The target was an RGS domain-containing protein from Hexacorallia, possibly just one domain of it, and the binder was a nanobody.

Target sequence: METAKDNKYNPKPSREEVQEWGISFEKLLTSKTGVKIFHDFLKSQYSEENLLFWLAVEKLKKETDQATFKELAQSIYRDYLSAESPKEVSIDHKTRQHIEEVLEEPDQTVYDNAQRHVYYVMYQDCYPRFIVSNVFKALLISND

Starting nanobody: EVQLVESGGGLVQAGGSLRLSCVASGIIVSKYVMAWYRQPPGNERDWVATIFRGYTGYADSVKGRFTVSRDNAKNTLYLQMNSLEPEDTATYYCWDFKSQIWGQGTLVTVSS

This is the structural model for those sequences.
């Protein structure tokens, strides 16, 4: 009851923020509100895996504990690169092979190439689909 | 300087078709988010359609009947309107997302 009133939903983004998202995919992905809205859009389209992978790698790169880093790197492989994963992302064979070769002792760069590829795929497909969507249009008329 | 000039509006019977044009200068329509809006008499502007990098989006009220497209050689945005209904009567505006510039509009009247 108290929670529903005080924490109904996330704060509405300003019109200026929404305009920046329409100009720059990077601005969308570095906005907590933007990522949440973009994720909800992709989830409704059953196409969230690229974003989830991208976010998981961002989280991995912030991890400073070596044991936790290795565990997280290996879980990202199981969750997003395993052929049996329901959230498998599409990456080229060479990139996958390299990750598999270094996963026993991963460093901070283990997913850099895959993450760059997934970013580009989203930039070419997911992002423009969001920009032309009713969801994005509603944000533009949503005001102050 | 960005300028957008709409044309192609007019009077048409219900069930008919029209194609609107928006000739742009100062921007390249194929590279930017471009949209059509409409303002029915006595109402606010409503979103109609958006085009960005080969992707298009439509308001539910026009989906399946309207098609937004562009001609890169002419730097022109189009709105093909089919199966027109009286509710489609409005002044139609072309809009550039980046510059926030509107055209002057073109009136479409759909009679019963």

The site was a helical surface formed by target residues Gln19, Gly22 and Ile23 and the stretch from Tyr123 to Leu140. Numbering runs sequentially along each chain, without an antibody scheme. All complexes were modeled, so structures and binding outcomes alike are predictions, not measurements. Each candidate was built on and compared with the reference, the best design so far.

## Candidate 1

T50I, Y55W and A59L together appeared to impair modeled binding severely. In the nanobody's CDR2, Tyr55 had hydrogen-bonded to target Asp125 and the Gln124 backbone while resting against Pro128, Arg129 and Val132. Thr50 had touched Val132, and Ala59 had grazed Asn134. The larger replacements may have crowded this surface, but the candidate could not be placed reliably.

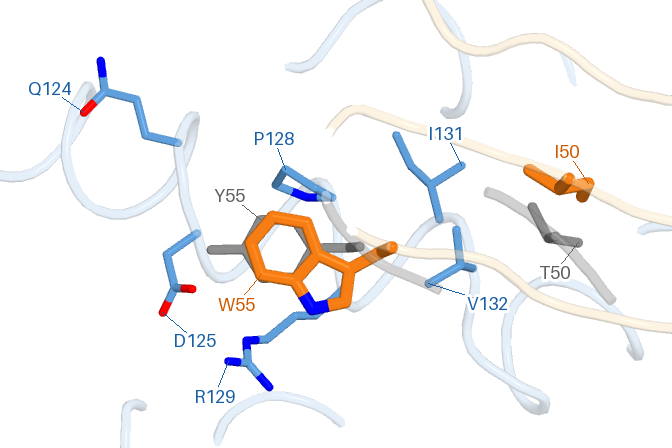
Y55W and T50I near target Asp125, Pro128 and Val132, with old side chains gray, new ones orange and target residues blue. Dashes in these pictures mark polar contacts in a single prediction; the discussion ignores those that don't recur across predictions.

## Candidate 2

With F52N and F97Y, predicted association was strongly disfavored, and the binding geometry was uncertain. Binder Phe52 had covered target Tyr127, Pro128 and Ile131, while Phe97 in CDR3 had met Gln19, Gly22, Ile23, Phe136 and Leu140. Both changes brought polar groups to largely greasy patches, a plausible cost.

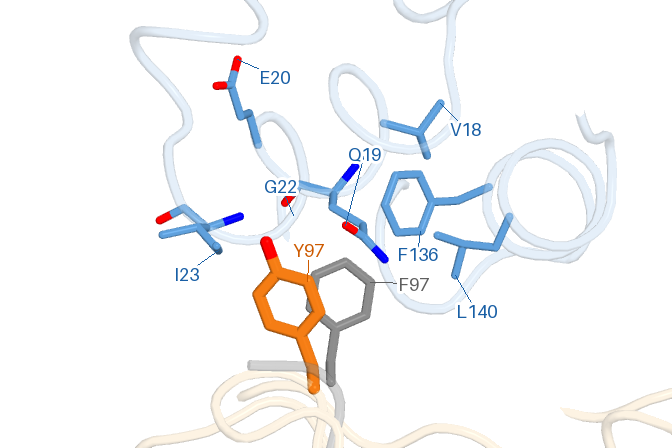
F97Y, overlaid on the reference pose, near target Gly22, Ile23, Phe136 and Leu140.

## Candidate 3

R53L and Y55E left the predicted hold much looser, with no dependable pose. Binder Arg53 had lain against target Tyr123 and hydrogen-bonded to its backbone, a bond leucine's side chain cannot make. Glu55 may also have been repelled by target Asp125.

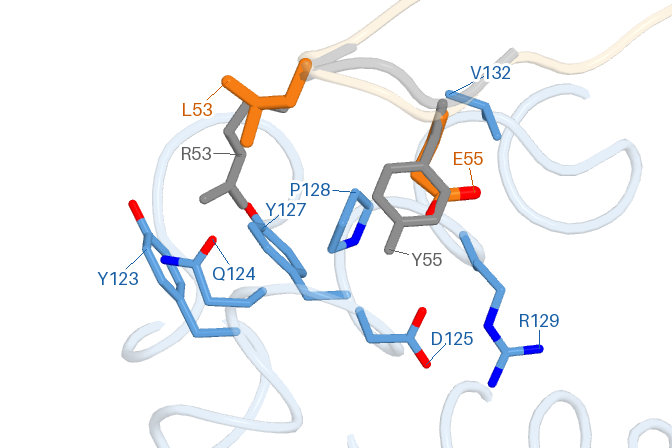
Y55E and R53L, overlaid on the reference pose, near target Tyr123, Asp125 and Pro128.

## Candidate 4

Modeling T50S, R53F and W95Y suggested greatly weakened binding. Ser50 offered less surface to target Val132, and Phe53 lacked arginine's hydrogen-bond donors. Binder Trp95 had made no lasting target contact. With the placement unresolved, the cause stayed open.

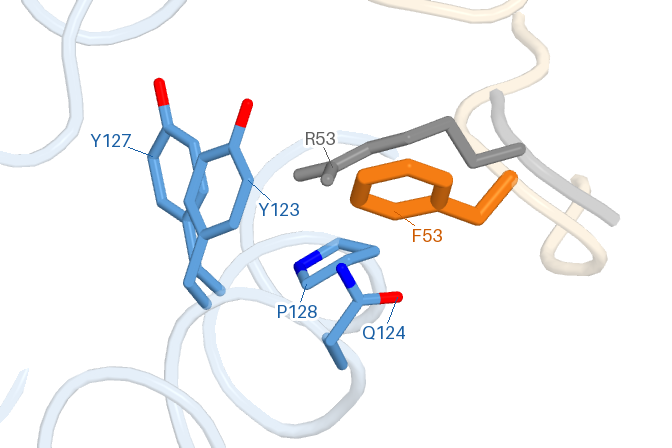
R53F beside target Tyr123, Gln124, Tyr127 and Pro128.

## Candidate 5

For the nanobody carrying V33A, R53N and Y55F, computed association was disfavored. Val33 in CDR1 had contacted target Ile131. All three side chains became smaller, possibly thinning the interface, though no trustworthy pose emerged to show it.

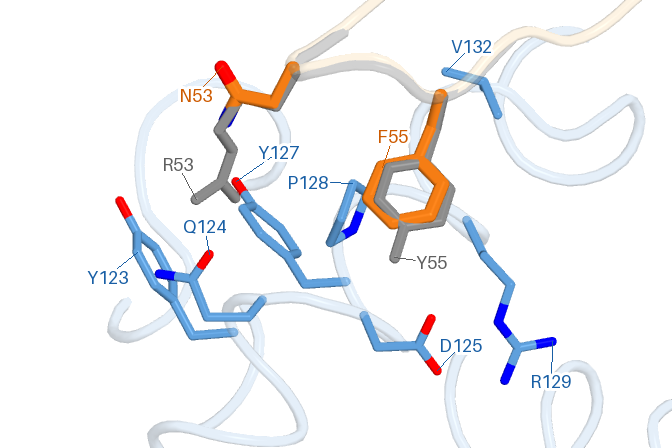
Y55F and R53N, overlaid on the reference pose, near target Tyr123, Asp125 and Pro128.

## Candidate 6

V33E and Y55G loosened the modeled hold sharply and left the pose in doubt. Glutamate brought a charge toward the target's nonpolar Ile131, and glycine removed the ring that had covered Pro128. Either could have been costly.

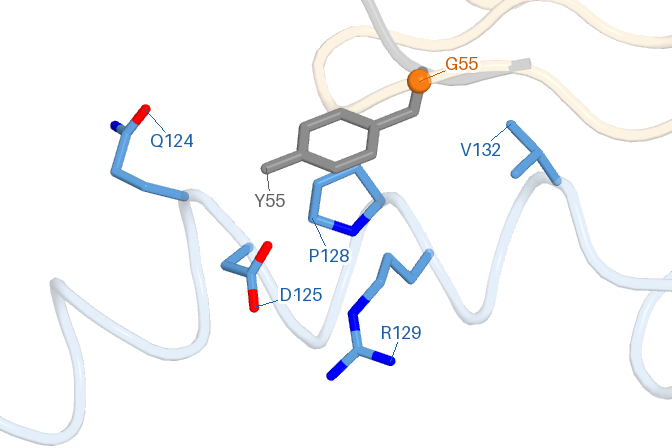
Y55G, overlaid on the reference pose, near target Asp125, Pro128, Arg129 and Val132.

## Candidate 7

F52D and Y58P were predicted to impair binding severely, and the model did not settle on an arrangement. Aspartate is a poor chemical match for target Tyr127, Pro128 and Ile131. Binder Tyr58 had only brushed Asn134, but proline there may have distorted the backbone.

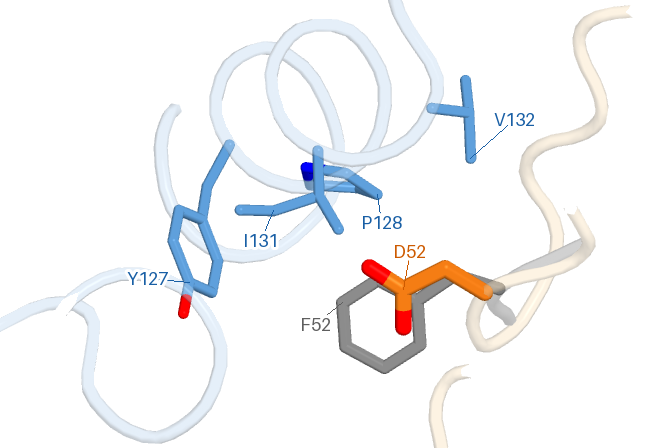
F52D, overlaid on the reference pose, near target Tyr127, Pro128 and Ile131.

## Candidate 8

With R53V and A59S, predicted association fell far below the reference, without a reliable pose. Ala59 had been marginal to the interface, so suspicion fell more on short, branched Val53, which probably could not reach along target Tyr123.

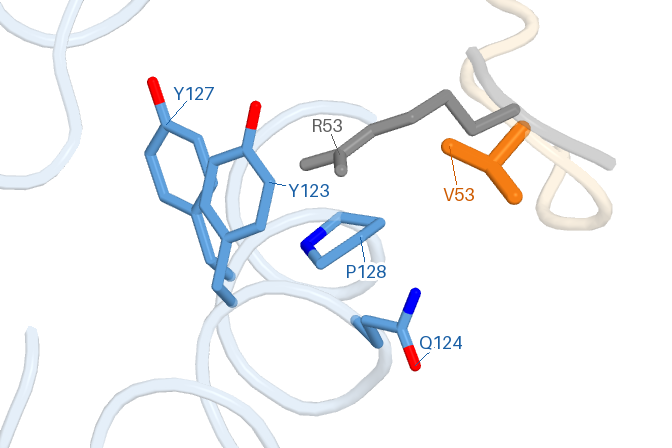
R53V beside target Tyr123, Gln124, Tyr127 and Pro128.

## Candidate 9

Y55F and T56I tightened the predicted hold, and this candidate became the reference. Binder Phe55 gave up the hydrogen bonds to target Gln124 and Asp125 but stayed against Asp125, Pro128, Arg129 and Val132. Ile56, like threonine, only grazed Val132. The contacts did not explain the gain, but they suggested that the ring mattered more than its hydroxyl. Y55F had also been in candidate 5, so its companions evidently mattered.

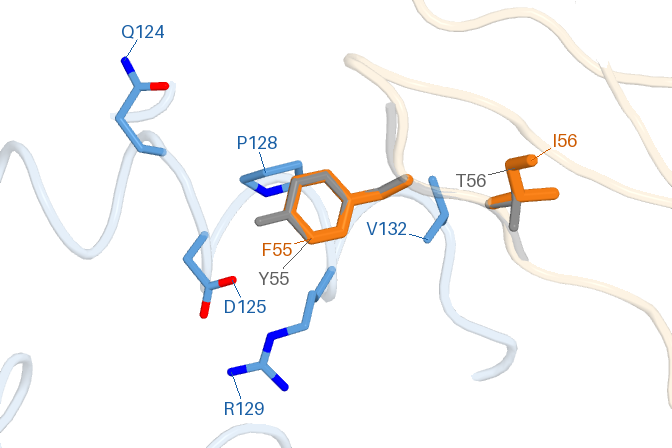
Y55F and T56I near target Asp125, Pro128, Arg129 and Val132.

## Candidate 10

V33P and W95H appeared to enhance modeled binding, and both were carried forward. Binder Pro33 kept the contact with target Ile131 and added Gly22, whose lack of a side chain lets a compact ring approach closely. His95, like tryptophan, made no persistent contact. Elsewhere, binder Tyr32 and Lys98 now met Ile23, and Gln100 settled against Gln19. The loops may have seated better, though neither change could be credited alone.

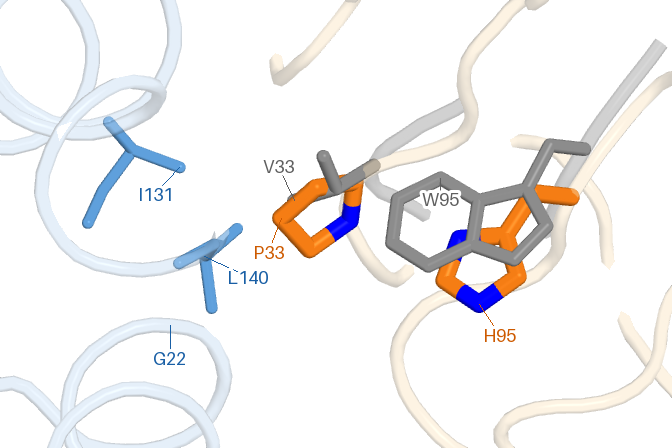
V33P and W95H near target Gly22, Ile131 and Leu140.

## Candidate 11

For P33S with R53S, computed association was heavily disfavored and the pose was unclear. Small, polar serines replaced the binder's proline against target Gly22 and Ile131 and its arginine against Tyr123, probably leaving both patches poorly covered.

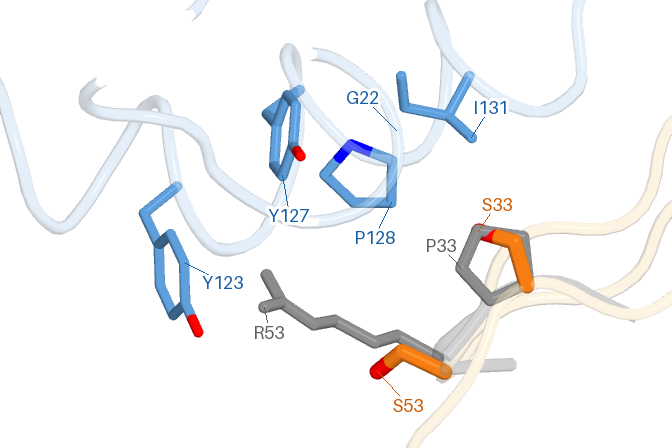
R53S and P33S, overlaid on the reference pose, near target Gly22, Tyr123 and Ile131.

## Candidate 12

P33I and F55Y made the predicted hold far looser. Binder Ile33 still touched target Gly22 and Ile131, and Tyr55 regained a hydrogen bond to Asp125. However, Tyr32 and Lys98 lost Ile23, and Gln100 no longer nestled against Gln19. These contacts had arrived with Pro33, hinting that proline shaped the loops in a way isoleucine could not.

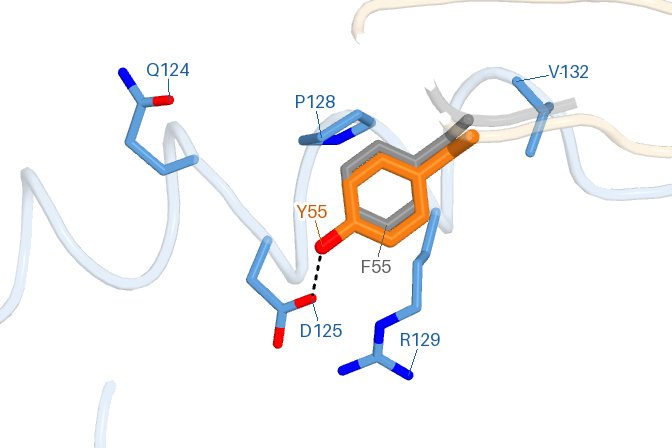
F55Y beside target Gln124, Asp125, Pro128, Arg129 and Val132.

## Candidate 13

The model with F52L, I56L and F97V indicated much weaker binding and an uncertain placement. Position 56 had been peripheral, whereas the binder's two rings had covered target Tyr127, Pro128 and Ile131, and Gln19, Gly22, Phe136 and Leu140. The replacements were still hydrophobic, suggesting that size and shape counted too.

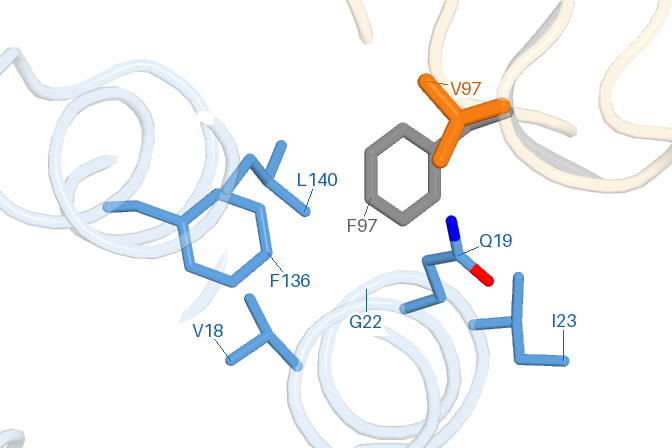
F97V, overlaid on the reference pose, near target Gly22, Phe136 and Leu140.

## Candidate 14

With G57P and A59R, predicted association was strongly disfavored, and no pose was convincing. Binder Gly57 and Ala59 had only skimmed target Val132 and Asn134, so lost contacts explained little. Proline may have strained the backbone, or arginine may have lacked room.

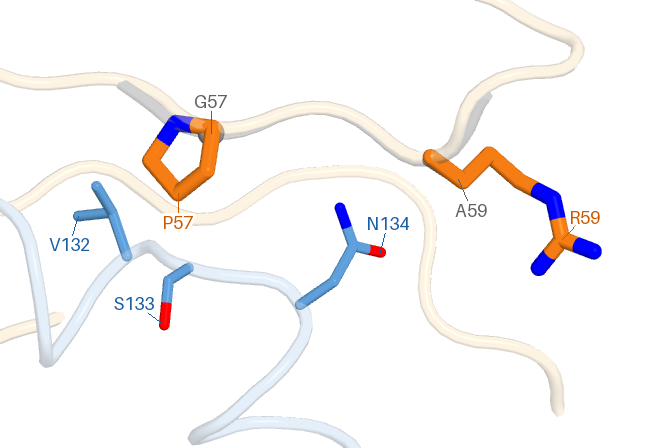
G57P and A59R, overlaid on the reference pose, near target Val132, Ser133 and Asn134.

## Candidate 15

I56T and F97N left the computed hold much looser and the geometry unresolved. Threonine restored a starting residue at the interface's edge. The likelier problem was binder Asn97, a small amide replacing the ring against target Phe136 and Leu140.

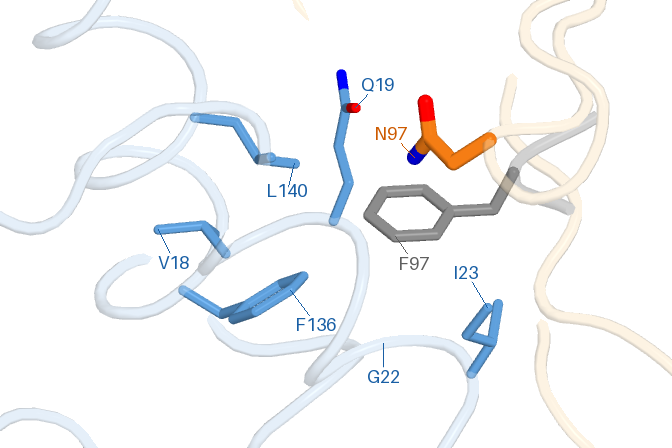
F97N, overlaid on the reference pose, near target Gly22, Phe136 and Leu140.

## Candidate 16

R53K and Y58F appeared to impair modeled binding severely, leaving no credible pose. Lysine kept the charge but perhaps not binder Arg53's hydrogen bonding to target Tyr123. Phe58 dropped a hydroxyl from a residue that had scarcely reached Asn134. The contacts gave no clear reason for so large a loss.

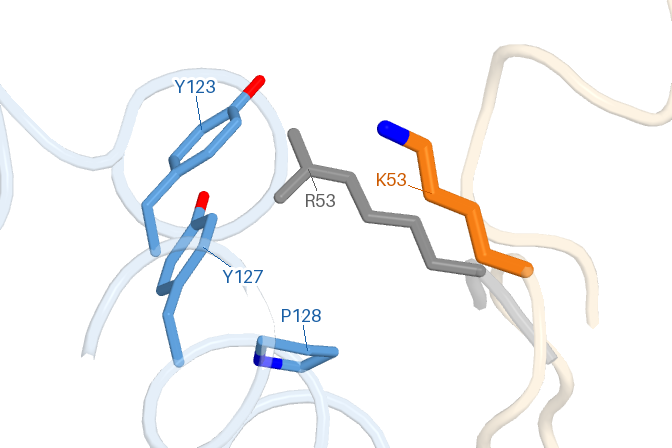
R53K, overlaid on the reference pose, near target Tyr123, Tyr127 and Pro128.

## Candidate 17

For the nanobody carrying R53K, G54R and I56G, predicted association was favored, making it the reference. Binder Lys53 lost the hydrogen bonding to target Tyr123 but lay against Tyr123 and Pro128. Where Gly54 had made no stable contact, Arg54 formed a salt bridge with Asp125 and a hydrogen bond to the Gln124 backbone, the groups Tyr55 had originally engaged. Gly56 still grazed Val132, and Gln100 lost its close fit against Gln19 while retaining a hydrogen bond. Given candidate 16, Arg54 plausibly compensated at position 53, though it was never tested alone.

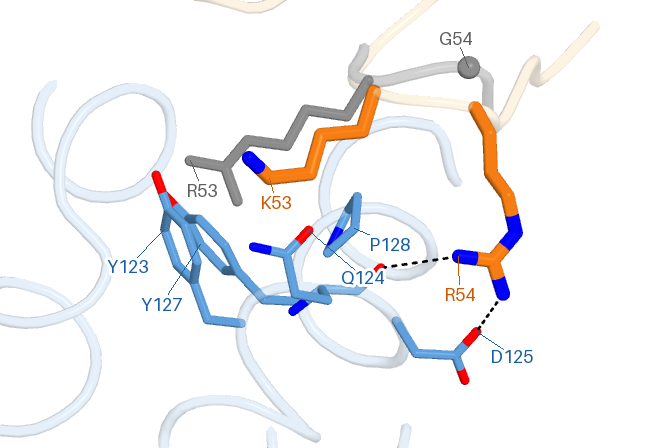
R53K and G54R near target Tyr123, Gln124, Asp125 and Pro128.

## What the target wants

Candidate 17 was the best overall, with a confidently modeled interface and predicted binding far better than the start. It carried V33P, R53K, G54R, Y55F, T56G and W95H.

Final nanobody: EVQLVESGGGLVQAGGSLRLSCVASGIIVSKYPMAWYRQPPGNERDWVATIFKRFGGYADSVKGRFTVSRDNAKNTLYLQMNSLEPEDTATYYCHDFKSQIWGQGTLVTVSS

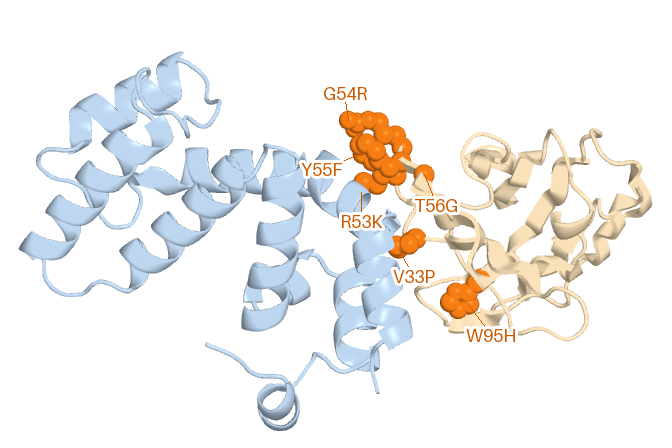
The final complex, with the target pale blue, the binder pale orange and side chains that differ from the start as orange spheres.

The predictions favored phenylalanine at three binder positions: 52 against target Tyr127, Pro128 and Ile131; 55 against Asp125, Pro128 and Arg129; and 97 against Gly22, Phe136 and Leu140. They also favored compact Pro33 against Gly22 and Ile131, and long, basic side chains at 53 and 54, with Lys53 along Tyr123 when paired with Arg54 at Asp125. Binder Tyr32 and Lys98 at Ile23, Trp47 at Asn134 and Lys137, Thr50 at Val132, and Gln100 at Gln19 completed the interface.

The models disfavored candidates with smaller or more polar residues at 52 or 97, uncharged residues at 53, acids at 33, 52 or 55, or proline at 57 or 58. Because every change came with others, these preferences describe combinations more securely than single positions.